Interviewer: A phenylalanine sits in a loop beside a short helix on this target, an HNH nuclease domain-containing protein from Leifsonia xyli.

The target sequence is: MIPATVKKAVLTRDGGVCVLASFGCLGEATACDHRIGRGMGGGRGLDVPVNLVAACVLCNGLKEDDTQFQRECARRGLKIRRTQTTTQDLENAARIPVQYPDGTWWTLTGTTKRPLRADEANTLITRHGLDQNRRKAS

The starting minibinder, 66 residues long, is: QIYPEVSKEDLDRLIKYIEKRFKSPGSFSKLMASFNERRKNAPDDPPEQLRILQELIREVYRKEQQ

Structure prediction before any mutation:
């Protein structure tokens, strides 16, 4: 269970609107979504704002069930592979930017965020291997 | 918007997901009856059908929070 103070800070930072923004998105955020997944039985150190984004219940669930959406989230900094330590995980969450639904890029600094130019963001996404999924033609 | 194109396959995936989420057969059947009636005005128009479905899901979610 994410602490209520953390959830409030994340929803406030993200304007109460779902950051995942899938094709079925409901708009209003009512939950927090982990950028780096906690896995079974662990990872309380990952329940911190730098690793969380605001999400609607539908997008949060779809990210767990739909591989295509998972790849799309990865390209937007919203799905990051776990490493061997929480310290490295949180350093990655702070370094890897997030693309918000309006197409703008931001680094999450905790309960706040800073804008980042798209070229700098793309360099970081590529450096961390988050865009190596095969591009879908269409 | 990050997803400018909505396909019939995307709609089918969403419907399958909400069926799994709605454990009550009555709630899902009612939603699908409304969806099927309203999408008659948007044949072969997946983006508009998605909009209709999203509105119906929001109504269900809002009622469940009461």

How do they meet?

Designer: Every structure and binding effect here is predicted, and none is measured. On binder helix 1, D10 and R13 lie against that phenylalanine, target F23, and R13 forms a salt bridge with target D66. Binder L14 meets target L58, while Y17 covers target G61 and D65. On helix 3, Q54 and R58 hydrogen-bond to the backbone of the target's F23 to L26 loop.

Interviewer: What happens in the trial of binder substitutions Y3K and E5A?

Designer: Predicted affinity holds about steady. Both sit in the binder's N-terminal loop. Y3 touches target A21, S22 and F69 and hydrogen-bonds to target E72. Lysine keeps none of this, and position 5 has no lasting contact either way, so the tyrosine seems dispensable.

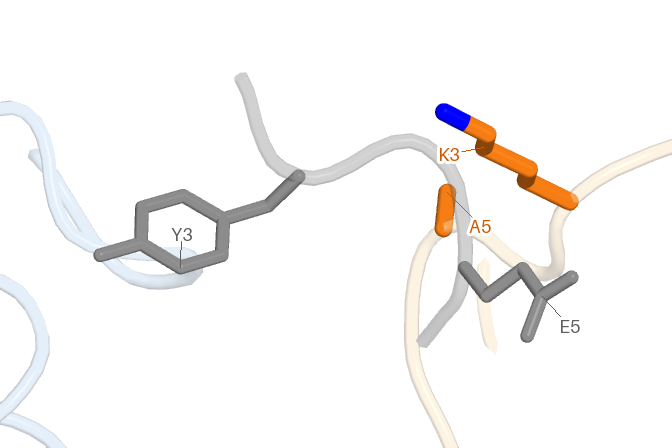
Y3K and E5A, with the old binder laid onto the new pose, old side chains gray and new ones orange; target residues, otherwise blue, are too distant to draw. Here and below, any dashes link polar atoms that lie close in one sampled model; the discussion ignores those that don't recur across predictions.

Interviewer: And Q54Y, on helix 3?

Designer: It comes out behind in the prediction. Glutamine's amide hydrogen-bonds to the backbone of target F23 and C25. A bulky ring probably cannot reproduce that geometry, though the tyrosine's placement is uncertain.

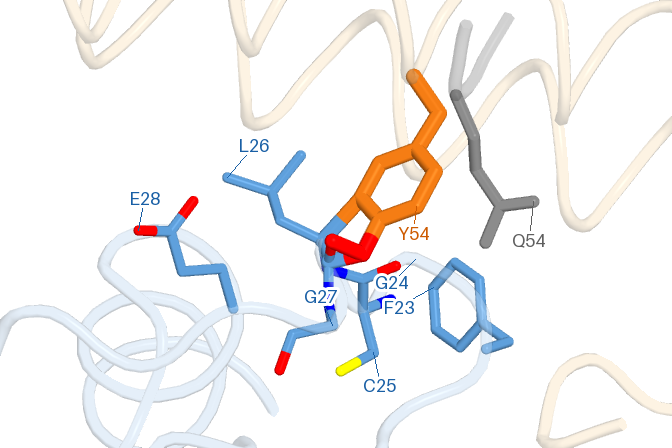
Q54Y beside target residues F23 through E28.

Interviewer: What about Y17D with Y61R?

Designer: The pair is predicted to leave binding about unchanged. It removes the ring over target G61 and D65, and the helix 3 tyrosine that touches target V57 and hydrogen-bonds to target T30. Neither replacement is placed reliably, so the contacts don't explain the tolerance.

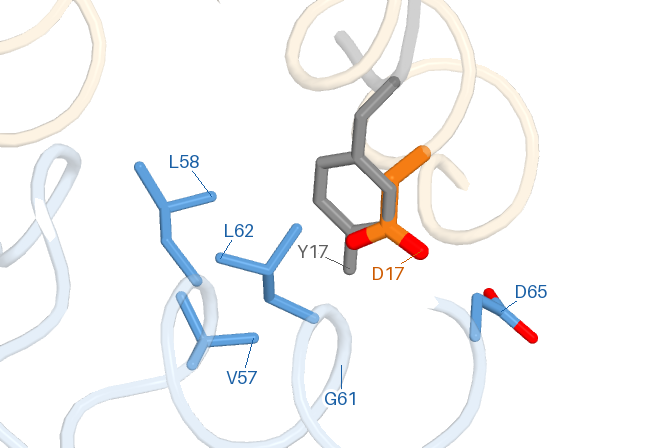
Y17D with target V57, L58, G61, L62 and D65.

Interviewer: How does K20H fare?

Designer: It comes out about level in the prediction. This helix 1 lysine only grazes target D65, and histidine finds no stable partner, so there is apparently little to lose.

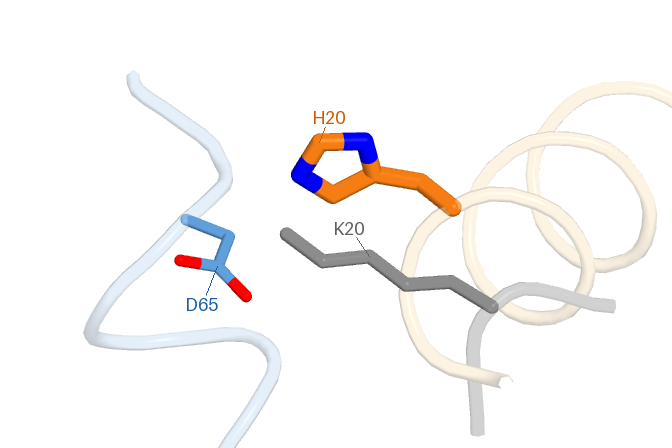
K20H with target D65.

Interviewer: And D10V?

Designer: Predicted affinity hardly moves. Valine rests against target F23 as aspartate does, and binder Y17 picks up target L58. A nonpolar neighbour should suit an aromatic ring, but no advantage shows.

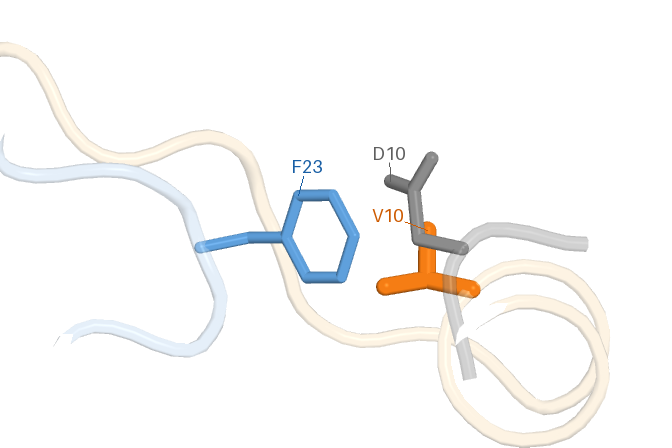
D10V with target F23.

Interviewer: What do I2R and Y3W do?

Designer: They leave predicted affinity much the same. Arginine loses isoleucine's contacts with target R76 and P101. Tryptophan settles against target S22 and F23, while binder D10 leaves that phenylalanine and binder L14 gains target G24.

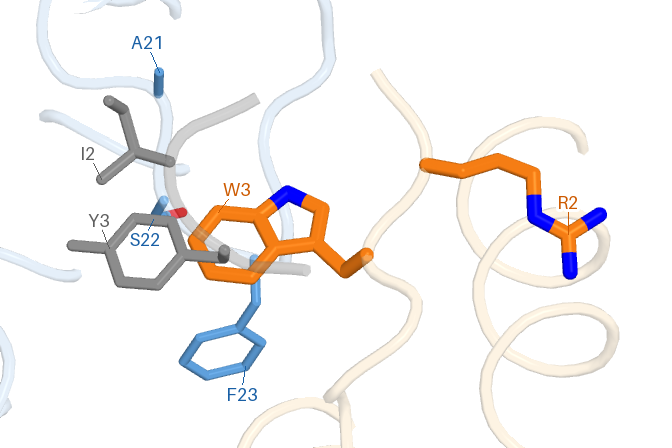
Y3W and I2R with target A21, S22 and F23, the old binder laid onto the new pose.

Interviewer: And R21F, on helix 1?

Designer: The prediction is roughly a tie. Arginine has no steady partner here, whereas phenylalanine reaches target V57 and L58, and binder Y17 also gains that leucine. Extra hydrophobic contact does not necessarily improve a design.

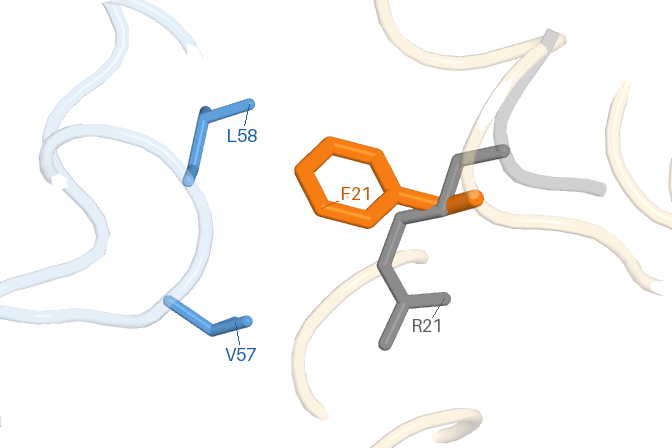
R21F with target V57 and L58.

Interviewer: How about Y3P with R13K?

Designer: Predicted affinity stays about level. Proline drops the tyrosine's contacts. Lysine keeps the salt bridge to target D66 but leaves target F23, and binder K20 gains a bridge to target D65. Gains and losses may cancel.

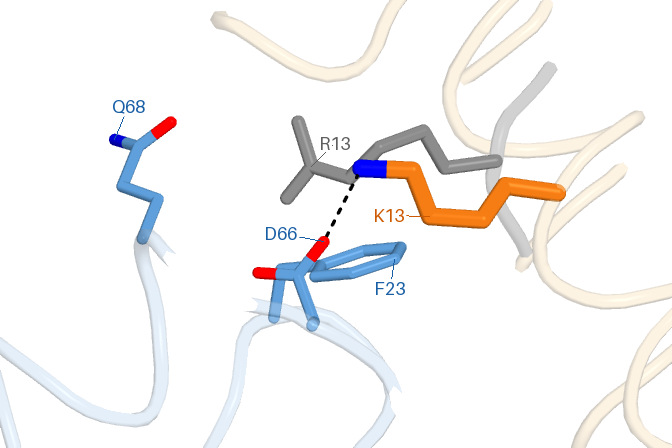
R13K with target F23, D66 and Q68.

Interviewer: And R13L?

Designer: It is predicted neither to strengthen nor to weaken binding appreciably. Leucine's pose is unresolved, but without a charge it cannot keep the salt bridge to target D66.

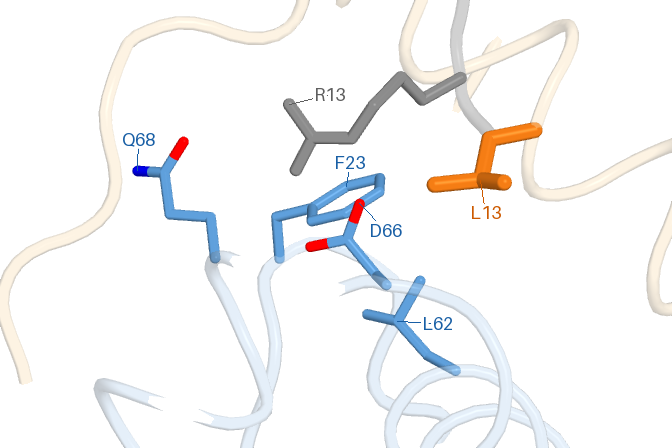
R13L with target F23, L62, D66 and Q68.

Interviewer: What comes of I2A with Y3Q?

Designer: Predicted affinity is essentially unchanged. Both positions let go of the target, again suggesting that the N-terminal loop contributes little.

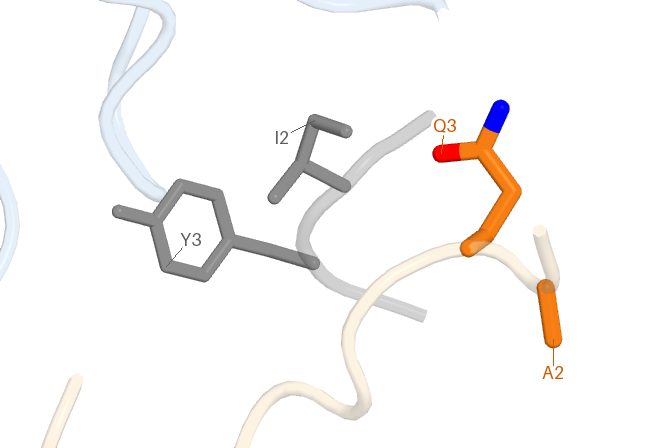
Y3Q and I2A, the old binder laid onto the new pose, with no target residue near enough to draw.

Interviewer: And R13T?

Designer: It comes out about even in the prediction. Threonine has no dependable pose, but it is short and uncharged, so the bridge to target D66 looks optional in this design.

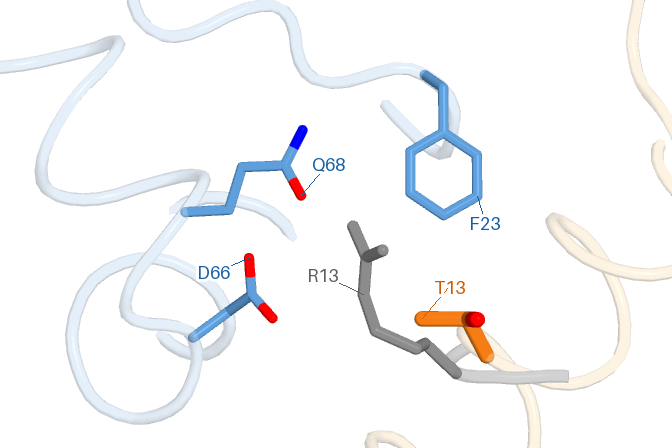
R13T with target F23, D66 and Q68.

Interviewer: What about L14Y with Y61F?

Designer: Predicted affinity falls. A larger ring replaces the leucine against target L58, and position 61 loses the hydroxyl that bonds to target T30. Crowding or the lost bond could be responsible, but neither new side chain is placed with confidence.

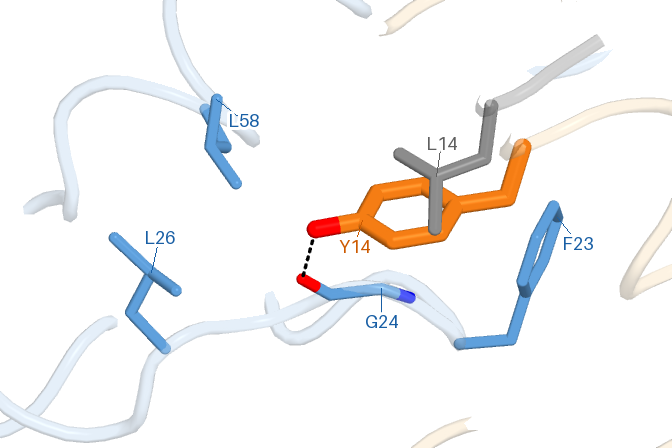
L14Y with target F23, G24, L26 and L58.

Interviewer: And R21V?

Designer: Predicted affinity barely shifts. Arginine has no lasting contact to surrender, and valine's position is uncertain. The starting design remains the current lead.

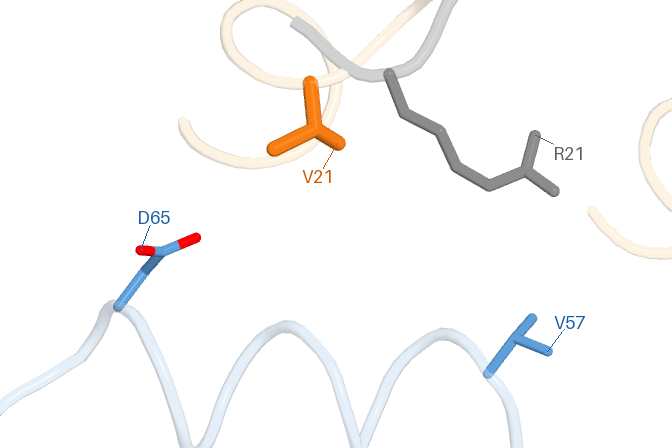
R21V with target V57 and D65.

Interviewer: How do P4R and Y17V fare?

Designer: They come out far ahead in the prediction and become the current lead. Loop position 4 has no stable contact before or after. Valine keeps target G61 and trades target D65 for L62. Binder I18 now reaches target L58, K20 forms a salt bridge with target D65, and Q54 bonds to the backbone of target G24.

Glycine has no side chain, so a compact, nonpolar valine opposite it may let the helices sit closer. The contacts point to Y17V, but no trial separates it from P4R.

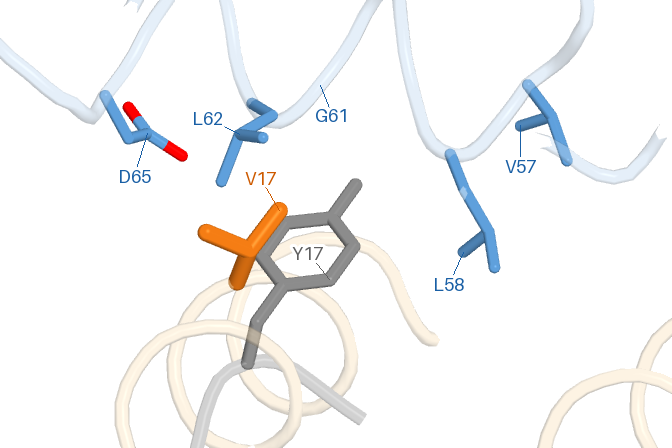
Y17V with target V57, L58, G61, L62 and D65.

Interviewer: And L53F, on helix 3?

Designer: Predicted affinity rises, and the substitution is carried forward. Leucine has no steady target partner, while phenylalanine just brushes target L58. Binder V17 gains target D65, I57 loses target L58, and Y3 leaves target S22 and F23. So light a touch hardly explains the gain; the ring may adjust how the binder's helices sit.

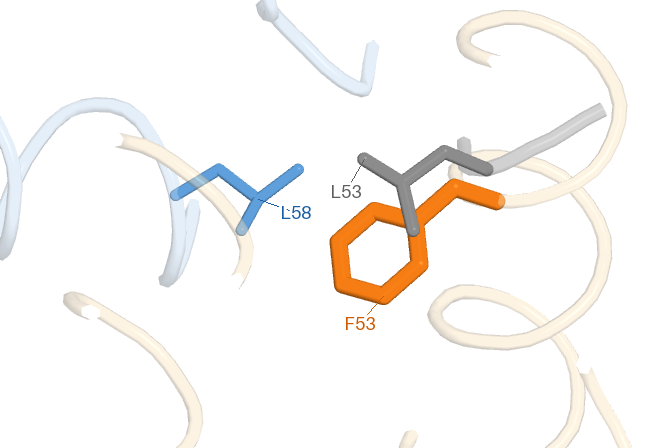
L53F with target L58.

Interviewer: What about V17H with R21N?

Designer: They are predicted to weaken binding greatly. Histidine touches target L62, D65 and D66 but loses target G61. In the current lead, R21 lies against target G61 and forms a salt bridge with target D65, whereas asparagine only skims both. A larger, more polar residue at 17 may spoil the close fit, and the lost charge may also matter.

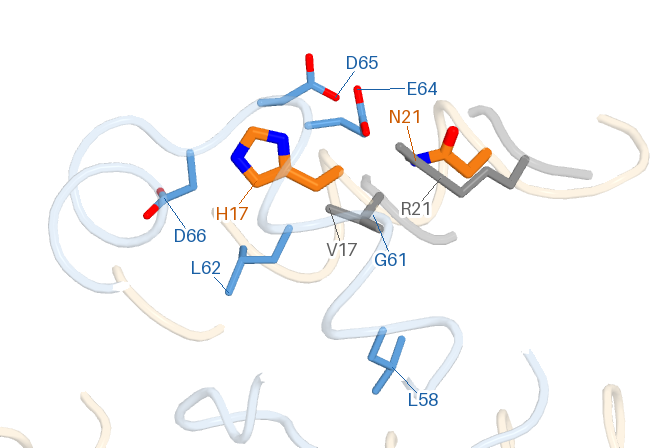
V17H and R21N with target L58, G61, L62, E64, D65 and D66.

Interviewer: And Q54I with Y61M?

Designer: Predicted affinity falls sharply, so the current lead stands. Isoleucine touches target G24 and L26, but its side chain cannot make glutamine's hydrogen bonds to the backbone of target G24 and C25. Position 61 switches from target V57 to L26. Given Q54Y, the lost bonds are a likely cause, though methionine may contribute.

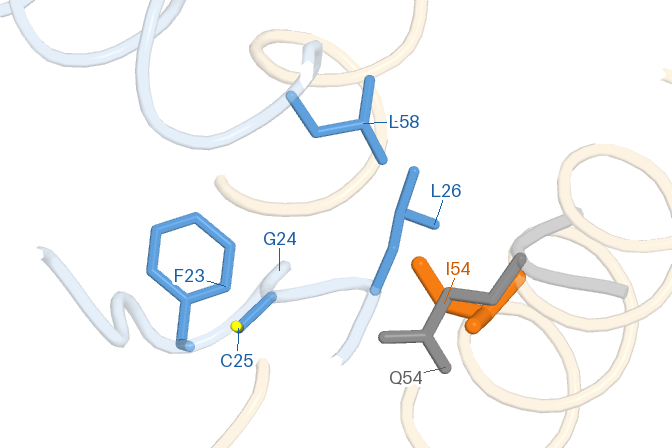
Q54I with target F23, G24, C25, L26 and L58.

Interviewer: What happens with R13K and E64A?

Designer: The pair is predicted to strengthen binding and joins the current lead. Lysine keeps the salt bridge to target D66 and also lies against that residue. Position 64, on helix 3, has no persistent contact either way. R13K brings no gain alongside Y3P in the earlier design, so the benefit may depend on context or on E64A.

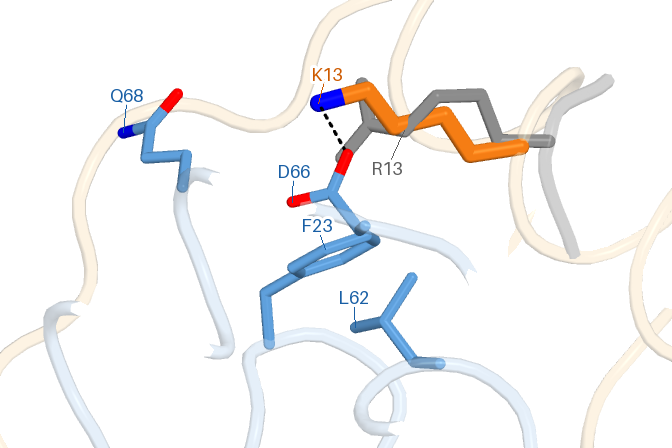
R13K with target F23, L62, D66 and Q68.

Interviewer: Which design is best overall?

Designer: The one carrying P4R, R13K, Y17V, L53F and E64A. It comes out far ahead of the start in the prediction, with a confidently modelled interface.

Its sequence is: QIYREVSKEDLDKLIKVIEKRFKSPGSFSKLMASFNERRKNAPDDPPEQLRIFQELIREVYRKAQQ

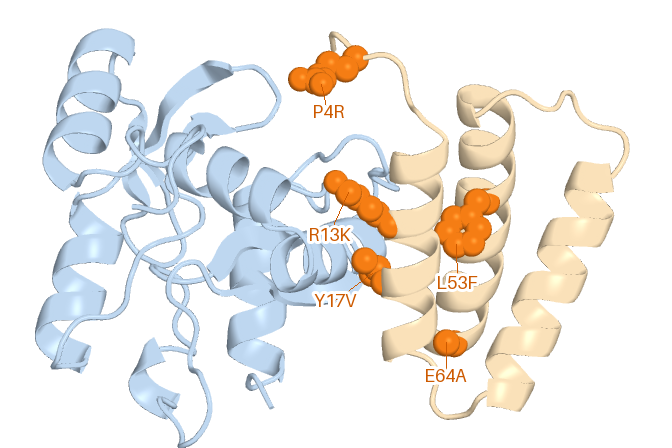
The whole final complex, target pale blue and binder pale orange, with side chains that differ from the start as orange spheres.

Interviewer: So what does this target want from a binder?

Designer: The predictions favor two helices sharing the interface. On helix 1, they favor a compact nonpolar V17 over target G61 and L62, flanked by aliphatic L14 against target F23 and L62, and I18 against target L58. Positive K13 and K20 pair with target D66 and D65, and R21 hydrogen-bonds to target N60.

On helix 3, they favor side chains that bond to the target loop's backbone, especially Q54, along with R58. Around these, L50 covers target F23 and G24, I57 meets target L58, and Y61 meets target V57. Phenylalanine is preferred to leucine at 53.

Varying binder positions 2 and 3, or adding hydrophobic residues at 10 or 21, brings no predicted gain. The predictions argue against replacing Q54 with a ring or a nonpolar side chain. With less certainty, since the substitutions come in pairs, they also argue against enlarging L14, or putting histidine at 17 while removing the charge at 21.